Client: How does a binder grip a small greasy patch surrounded by charges of both signs? My target is a bacterial EthD family reductase.

Target sequence: MIKVTVFYGNEEGKSFNMDYYVNTHMPLVQERLTPFGMRYYNVEQGISDTDPNAPPMYVAVGYLLFNDVDGVHEGFKTHGRELVGDVKNFTDIEPKFLISELVA

Starting minibinder: GAEEKIAEINRAMDAQEELFDRLGDGLRSGEMSEETAFRRVGEFFAKTDELLEEVKDATDAELAATAFEFRVLRPLHLAWLLHVRRKAREAQ

Modelled complex:
């Protein structure tokens, strides 16, 4: 199993529309990438780091679970421009990615 | 102008997709060495970094969006190729 984790950093002066992300963007991602072996997604809202007096490192984190890495590659090759092109509709934060293999 | 740069970036994204497919196929078949594959990645990124630097402060909304797509999608292609390399090494 391959996970794509999408991090949206907590950057001063930038915004993140969680309602759009949850209700529009991530359903679109699921619809486009299901044919490429995406199984499900999760969305997390940042609460805190280890310093309770500081804002969290990330305002949002998205997780996409795929059967294999080839599905990630083919899916983003086919639909990536549309899906990344939708990011401007909910945030001006540039996403960072981690592609990882589930080991447990 | 902006229109010409948008076309140039789109061509670069097309070339990136084509390159990574060929490199992945070559690594899996054994027809291409890791050294050759990742040298070609480095050359492509170096060339296209110049293009991305030229447009980093673009004010045209479509050009900025197109550049953003290219910047975001590039590491996904690279991560896939790194996975292909890791699997090839494990088979040795």
């Amino acid at each position: 199993m391959i996970k794509v984790t999408v991090f949206y950093g907590n950057e001063e002066g930038k915004s993140f529309n969680m309602d759009y992300y949850v209700n529009t963007h991530m359903p679109l991602v699921q619809e486009r990438l299901t044919p490429f072996g995406m199984r499900y997604y999760n969305v997390e809202q940042g609460i805190s780091d280890t310093d309770p007096n500081a804002p969290p490192m990330y305002v949002a984190v998205g997780y996409l679970l795929f059967n294999d890495v080839d599905g990630v590659h083919e899916g983003f090759k086919t639909h990536g421009r549309e899906l990344v092109g939708d990011v401007k509709n909910f945030t001006d934060i540039e996403p960072k990615f981690l592609i990882s293999e589930l080991v447990a | 102008g902006a229109e010409e740069k948008i076309a140039e970036i789109n061509r670069a994204m097309d070339a990136q997709e084509e390159l990574f497919d060929r490199l992945g196929d070559g690594l899996r078949s054994g027809e291409m060495s890791e050294e050759t594959a990742f040298r070609r990645v480095g050359e492509f990124f170096a060339k296209t970094d110049e293009l991305l630097e030229e447009v980093k402060d673009a004010t045209d909304a479509e050009l900025a969006a197109t550049a953003f797509e290219f910047r975001v999608l590039r590491p996904l292609h690279l991560a896939w190729l790194l996975h292909v390399r890791r699997k090839a090494r494990e088979a040795q």

Consultant: It has to cover the patch while giving the charges partners. Here, binder helix 3 lays F68, V72, L73 and L76 over a surface that includes target F76, V84, P95 and F97, while helix 1 forms salt bridges with target D70, K77 and R81. Every structure and binding effect we discuss is computed, not measured.

Client: Does E69R/H77F impair binding to the target?

Consultant: No, predicted binding improves greatly, making this the running best. Binder R69 keeps the glutamate's contacts with target R81, V84 and G85 and adds a hydrogen bond to the R81 backbone. Binder F77 rests against target H73 and K77, which the histidine only grazed. Either change could supply the gain.

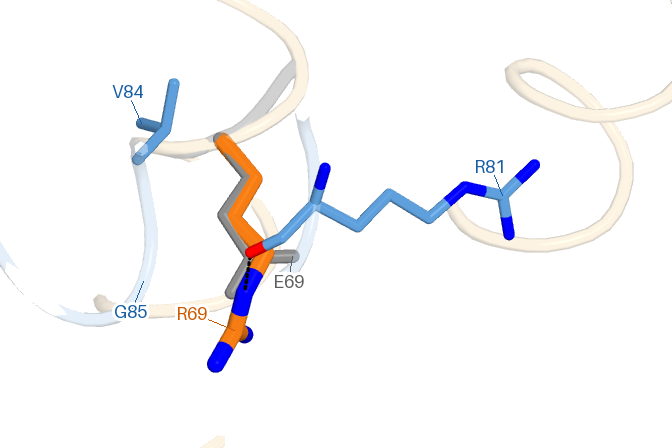
E69R beside target R81, V84 and G85, with the old side chain gray, the new one orange and target residues blue. Dashes in these pictures mark polar contacts in a single prediction; the description keeps to bonds found in a majority of the models.

Client: Is R28N/F68I worth pursuing?

Consultant: No, it is predicted to bind worse. Binder N28 loses the salt bridge to target D70. The binder's F68 ring covers target V84, V87, E94 and P95, whereas the shorter isoleucine only brushes V84 and E94.

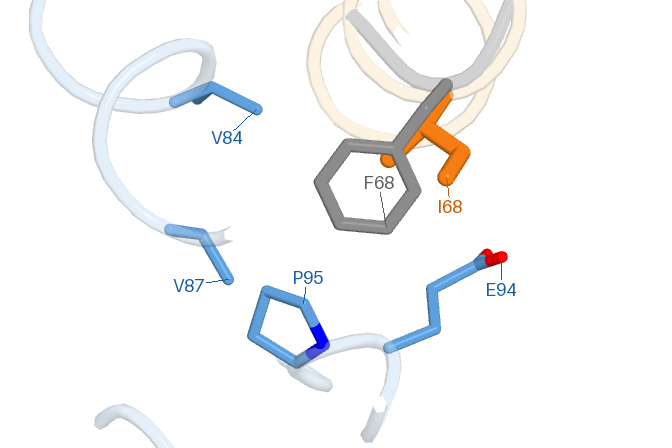
F68I with target V84, V87, E94 and P95.

Client: If we make E53D/A79G, do we lose affinity?

Consultant: No, we gain predicted affinity, and both changes carry forward. Binder position 53, on helix 2, has no lasting target contact either way, and removing the methyl at 79 loosens contact with target I99. The contacts don't explain this gain.

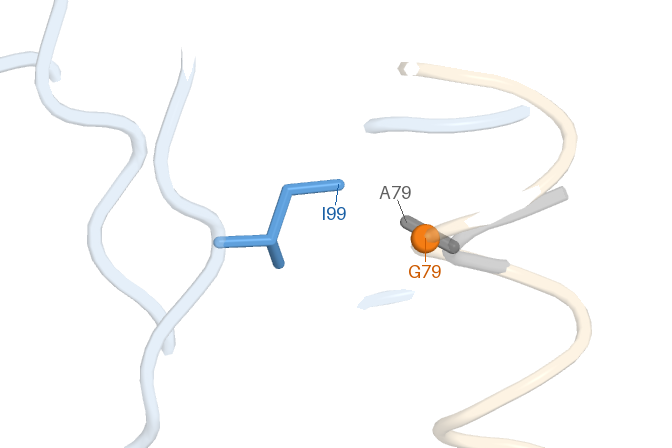
A79G with target I99.

Client: Might E17P/R71M/G79S be expected to bind more poorly?

Consultant: Yes, far poorer binding is expected. The binder loses two salt bridges, from E17 to target R81 and from R71 to target E94, while S79, like glycine, hardly meets target I99. Proline may also disturb helix 1, since it lacks a backbone amide hydrogen.

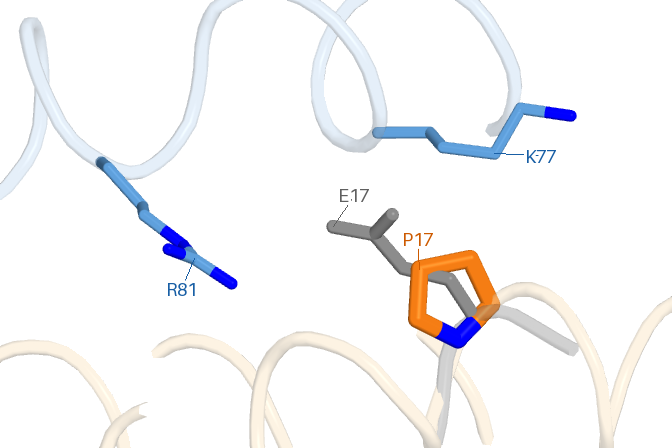
E17P with target K77 and R81.

Client: How does F68V/L76S fare against the running best?

Consultant: It fares far worse in the prediction. Binder V68 retains only a glancing contact with target V84. Binder L76 nestles against target F76, F97 and I99, but serine just skims F76 and I99. Shrinking both probably leaves the nonpolar patch poorly covered.

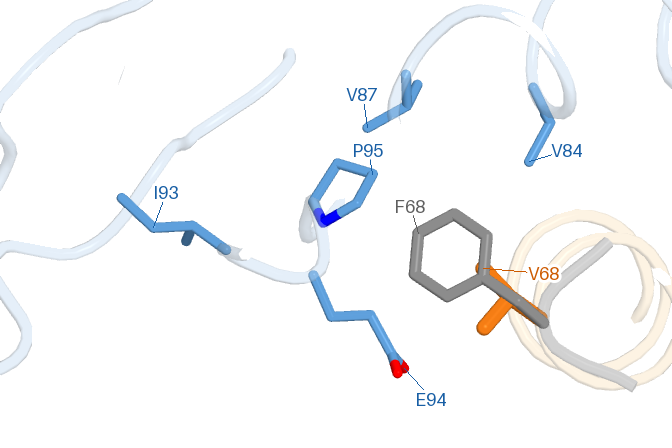
F68V with target V84, V87, I93, E94 and P95.

Client: Does F68T/L76T impair binding?

Consultant: No, predicted binding is about intact, though the running best stays. Binder T68 contacts only target E94, and T76 only target F76. However, the binder shifts, bringing its A65 against target K88 and letting its W80 hydrogen-bond to target E74. These gains may offset the lost packing.

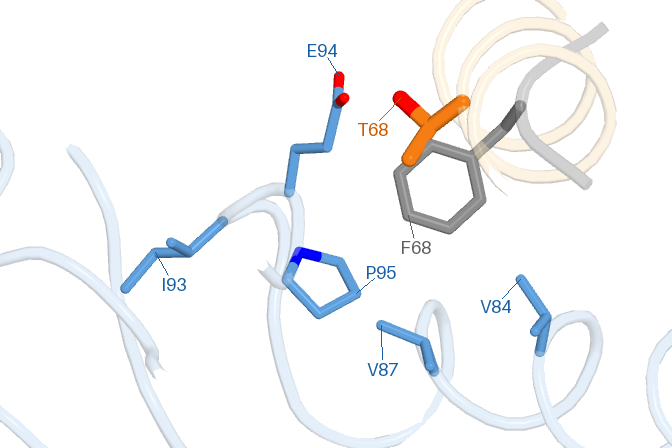
F68T with target V84, V87, I93, E94 and P95.

Client: Is R69I/L76Q worth pursuing?

Consultant: No, it should bind worse. Binder I69 still lies against target R81, V84 and G85, but its side chain cannot donate the hydrogen bond. The polar Q76 scarcely reaches target F76 and F97, whose rings probably suit leucine better. The two effects can't be separated here.

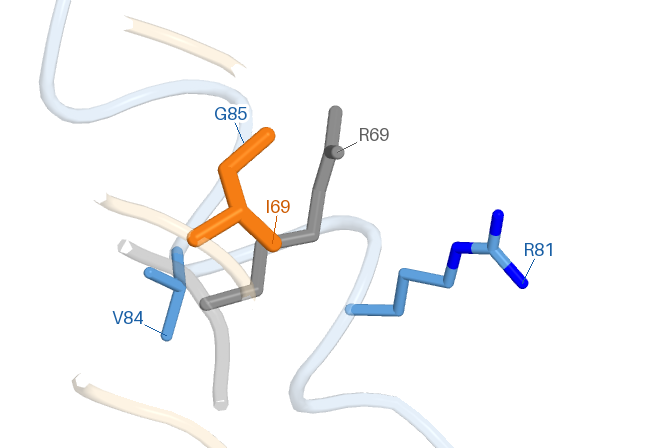
R69I with target R81, V84 and G85.

Client: If we make F68M/F77Y/H83N, do we lose affinity?

Consultant: No, computed affinity rises, and this becomes the running best. Binder M68 keeps target V87 and E94, and Y77 keeps target K77. Binder position 83 leaves target V69, with asparagine hydrogen-bonding to target D70 and resting against H73.

The whole binder also resettles. It gains a backbone hydrogen bond between its N10 and target R81, a salt bridge from R28 to target E74, and contact between A65 and target K88. Binder D21 loses its hydrogen bond to target H73 but escapes the like charge of E74. The benefit may come from this overall arrangement.

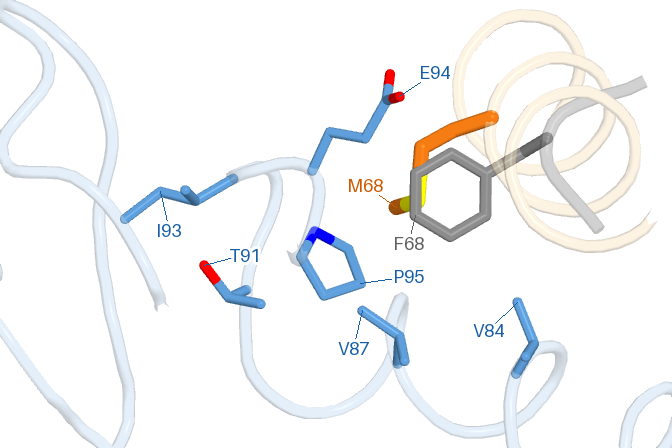
F68M with target V84, V87, T91, I93, E94 and P95.

Client: Might A65Q/R69M bind more poorly?

Consultant: No, binding should be similar, and neither change is kept. Binder Q65 keeps target K88, reaches D92 and hydrogen-bonds to the T91 backbone. Binder M69 preserves the packing but sheds both the hydrogen bond to target R81 and the like charge beside it. Gains and losses may cancel.

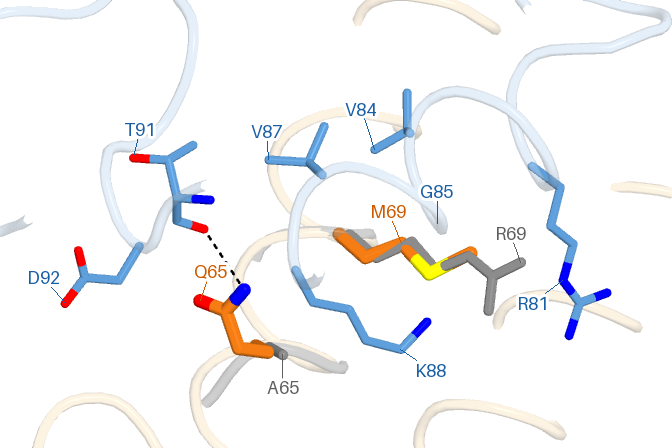
R69M and A65Q with target R81, V84, G85, K88, T91 and D92.

Client: How does L73I/R86L compare with the running best?

Consultant: It is predicted to fare about equally, so the running best stands. Binder I73 holds target R81 and V84 but loses G80, and L86 gives up a salt bridge to target D70. Neither lost contact appears essential here.

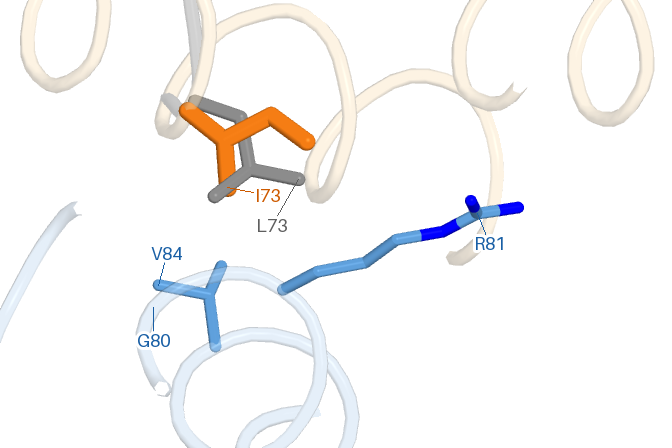
L73I with target G80, R81 and V84.

Client: Does R86L/K87H impair binding?

Consultant: Yes, modelled binding is severely impaired. Binder R86 and K87 both pair with target D70, and neither replacement keeps a stable target contact. Since R86L is tolerated alongside L73I, the likely cause is losing K87, or losing both positive charges together. Histidine is shorter than lysine and mostly neutral.

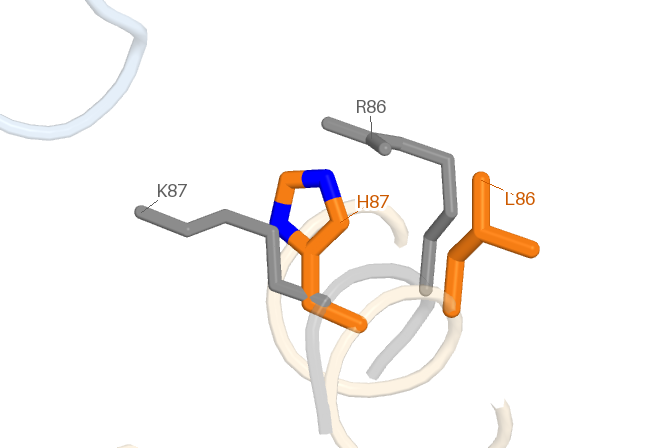
K87H and R86L, with the old binder laid onto the new pose and no target residue close enough to draw.

Client: Is D14E/R69E worth pursuing?

Consultant: Not for binding, which is predicted to be about unchanged. Binder E69 trades the backbone hydrogen bond and like-charge pairing for a salt bridge with target R81. But binder positions 14 and 17 lose their bridges to that arginine, and N10 its hydrogen bond. The arginine seems merely to swap partners.

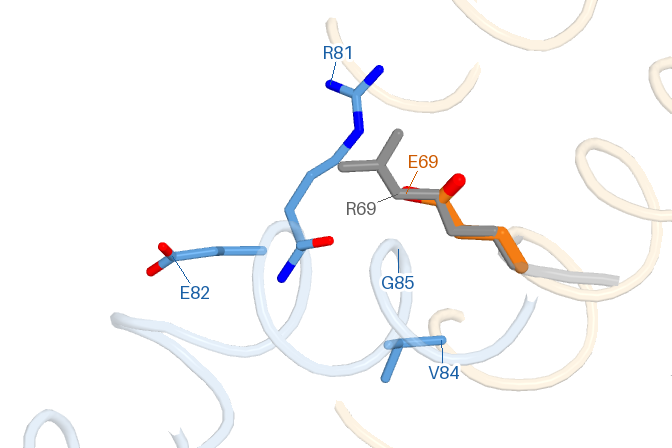
R69E with target R81, E82, V84 and G85.

Client: If we make F20W/R28K, do we lose affinity?

Consultant: No, predicted affinity holds, without displacing the running best. Binder W20, despite its larger ring, only grazes target K77, as phenylalanine does. Binder K28 loses the bridge to target E74, and L73 slips off target V84, apparently at little cost.

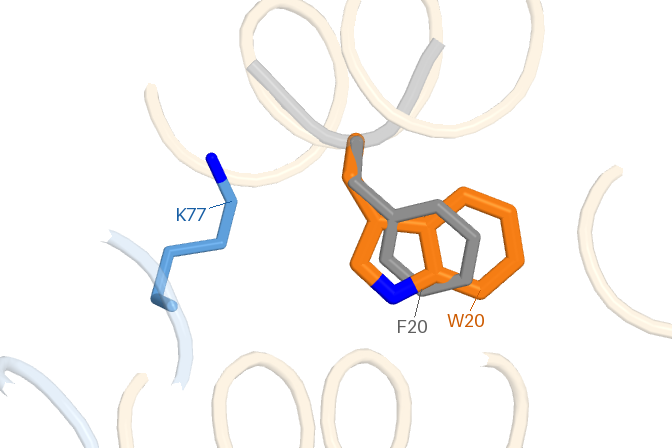
F20W with target K77.

Client: Might R28T/N83M be expected to bind more poorly?

Consultant: Yes, much poorer binding is expected. Binder T28 loses target E74, while M83 abandons target D70 and H73 for V69. The binder shifts, losing its N10 and A65 contacts and returning D21 to the vicinity of negatively charged target E74. Because the R28 bridge seems dispensable in F20W/R28K, suspicion falls on N83M, though it isn't isolated.

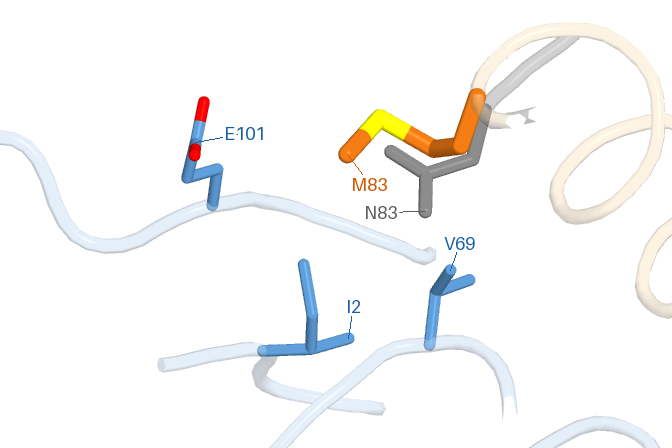
N83M with target I2, V69 and E101, the old binder laid onto the new pose.

Client: Briefly, how does Y77F/N83A fare?

Consultant: Its predicted binding is worse. Binder F77 adds contact with target H73, but A83 cannot hydrogen-bond to target D70 and sits against V69 instead. The binder's N10, R28 and A65 contacts disappear. Both variants lacking N83 rearrange similarly, suggesting that its amide helps hold the newer pose.

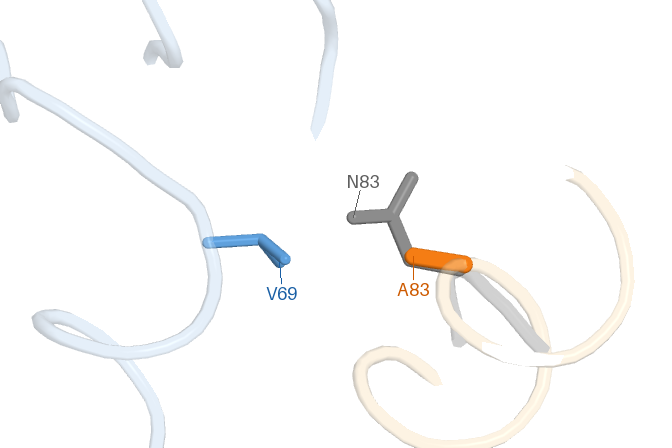
N83A with target V69, the old binder laid onto the new pose.

Client: Does D21S/L73F impair binding?

Consultant: Yes, predicted binding falls sharply. Binder S21 loses the salt bridge to target K77, and F73 keeps target G80 and R81 but loses V84. That V84 contact also vanishes harmlessly in F20W/R28K, so the missing charge or the ring's bulk is a likelier cause.

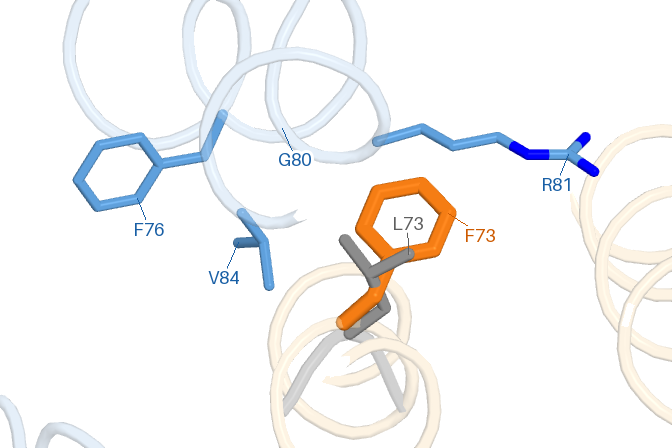
L73F with target F76, G80, R81 and V84.

Client: Is R71L/W80F/R86K worth pursuing?

Consultant: No, it is expected to bind worse. Binder L71 loses the bridge to target E94, and K86, though still positive, loses the one to target D70. Binder F80 lacks tryptophan's ring NH, forfeiting the hydrogen bond to target E74, and also loses target H73. New contact between binder L76 and target F97 apparently doesn't compensate.

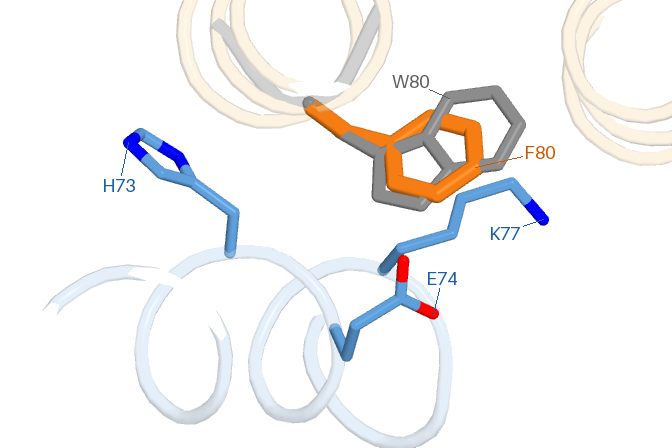
W80F with target H73, E74 and K77.

Client: Which design is best overall?

Consultant: The one carrying E53D/F68M/E69R/H77Y/A79G/H83N. It is predicted to bind far better than the start, with a confidently modelled interface.

Final sequence: GAEEKIAEINRAMDAQEELFDRLGDGLRSGEMSEETAFRRVGEFFAKTDELLDEVKDATDAELAATAMRFRVLRPLYLGWLLNVRRKAREAQ

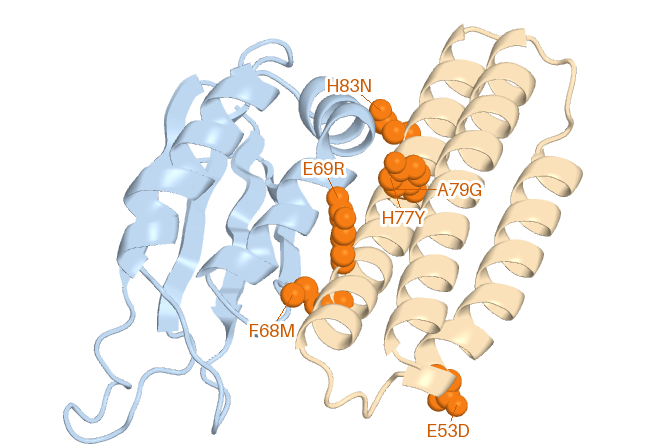
The final complex, with the target pale blue, the binder pale orange and side chains that differ from the start as orange spheres.

Client: What does this target want from a binder?

Consultant: The predictions favor a nonpolar center on helix 3, with binder M68, V72, L73 and L76 covering target F76, V84, V87, P95 and F97. Beside it, they favor an aromatic residue at binder 77 against target K77, and W80 donating a hydrogen bond to target E74. Binder 69 is more permissive: arginine, methionine and glutamate all appear in comparable variants.

Around that center, they favor complementary polar groups: binder D14 and E17 for target R81, D21 for target K77, R71 for target E94, and especially N83 and K87 for target D70.

They disfavor removing both positive charges at binder 86 and 87, a nonpolar residue at 83, proline in helix 1, and losing the acid at 21 while enlarging 73. Shrinking 68 and 76 is risky, although paired threonines are tolerated with a shifted pose. Every variant combines changes, so these preferences for individual positions remain inferences.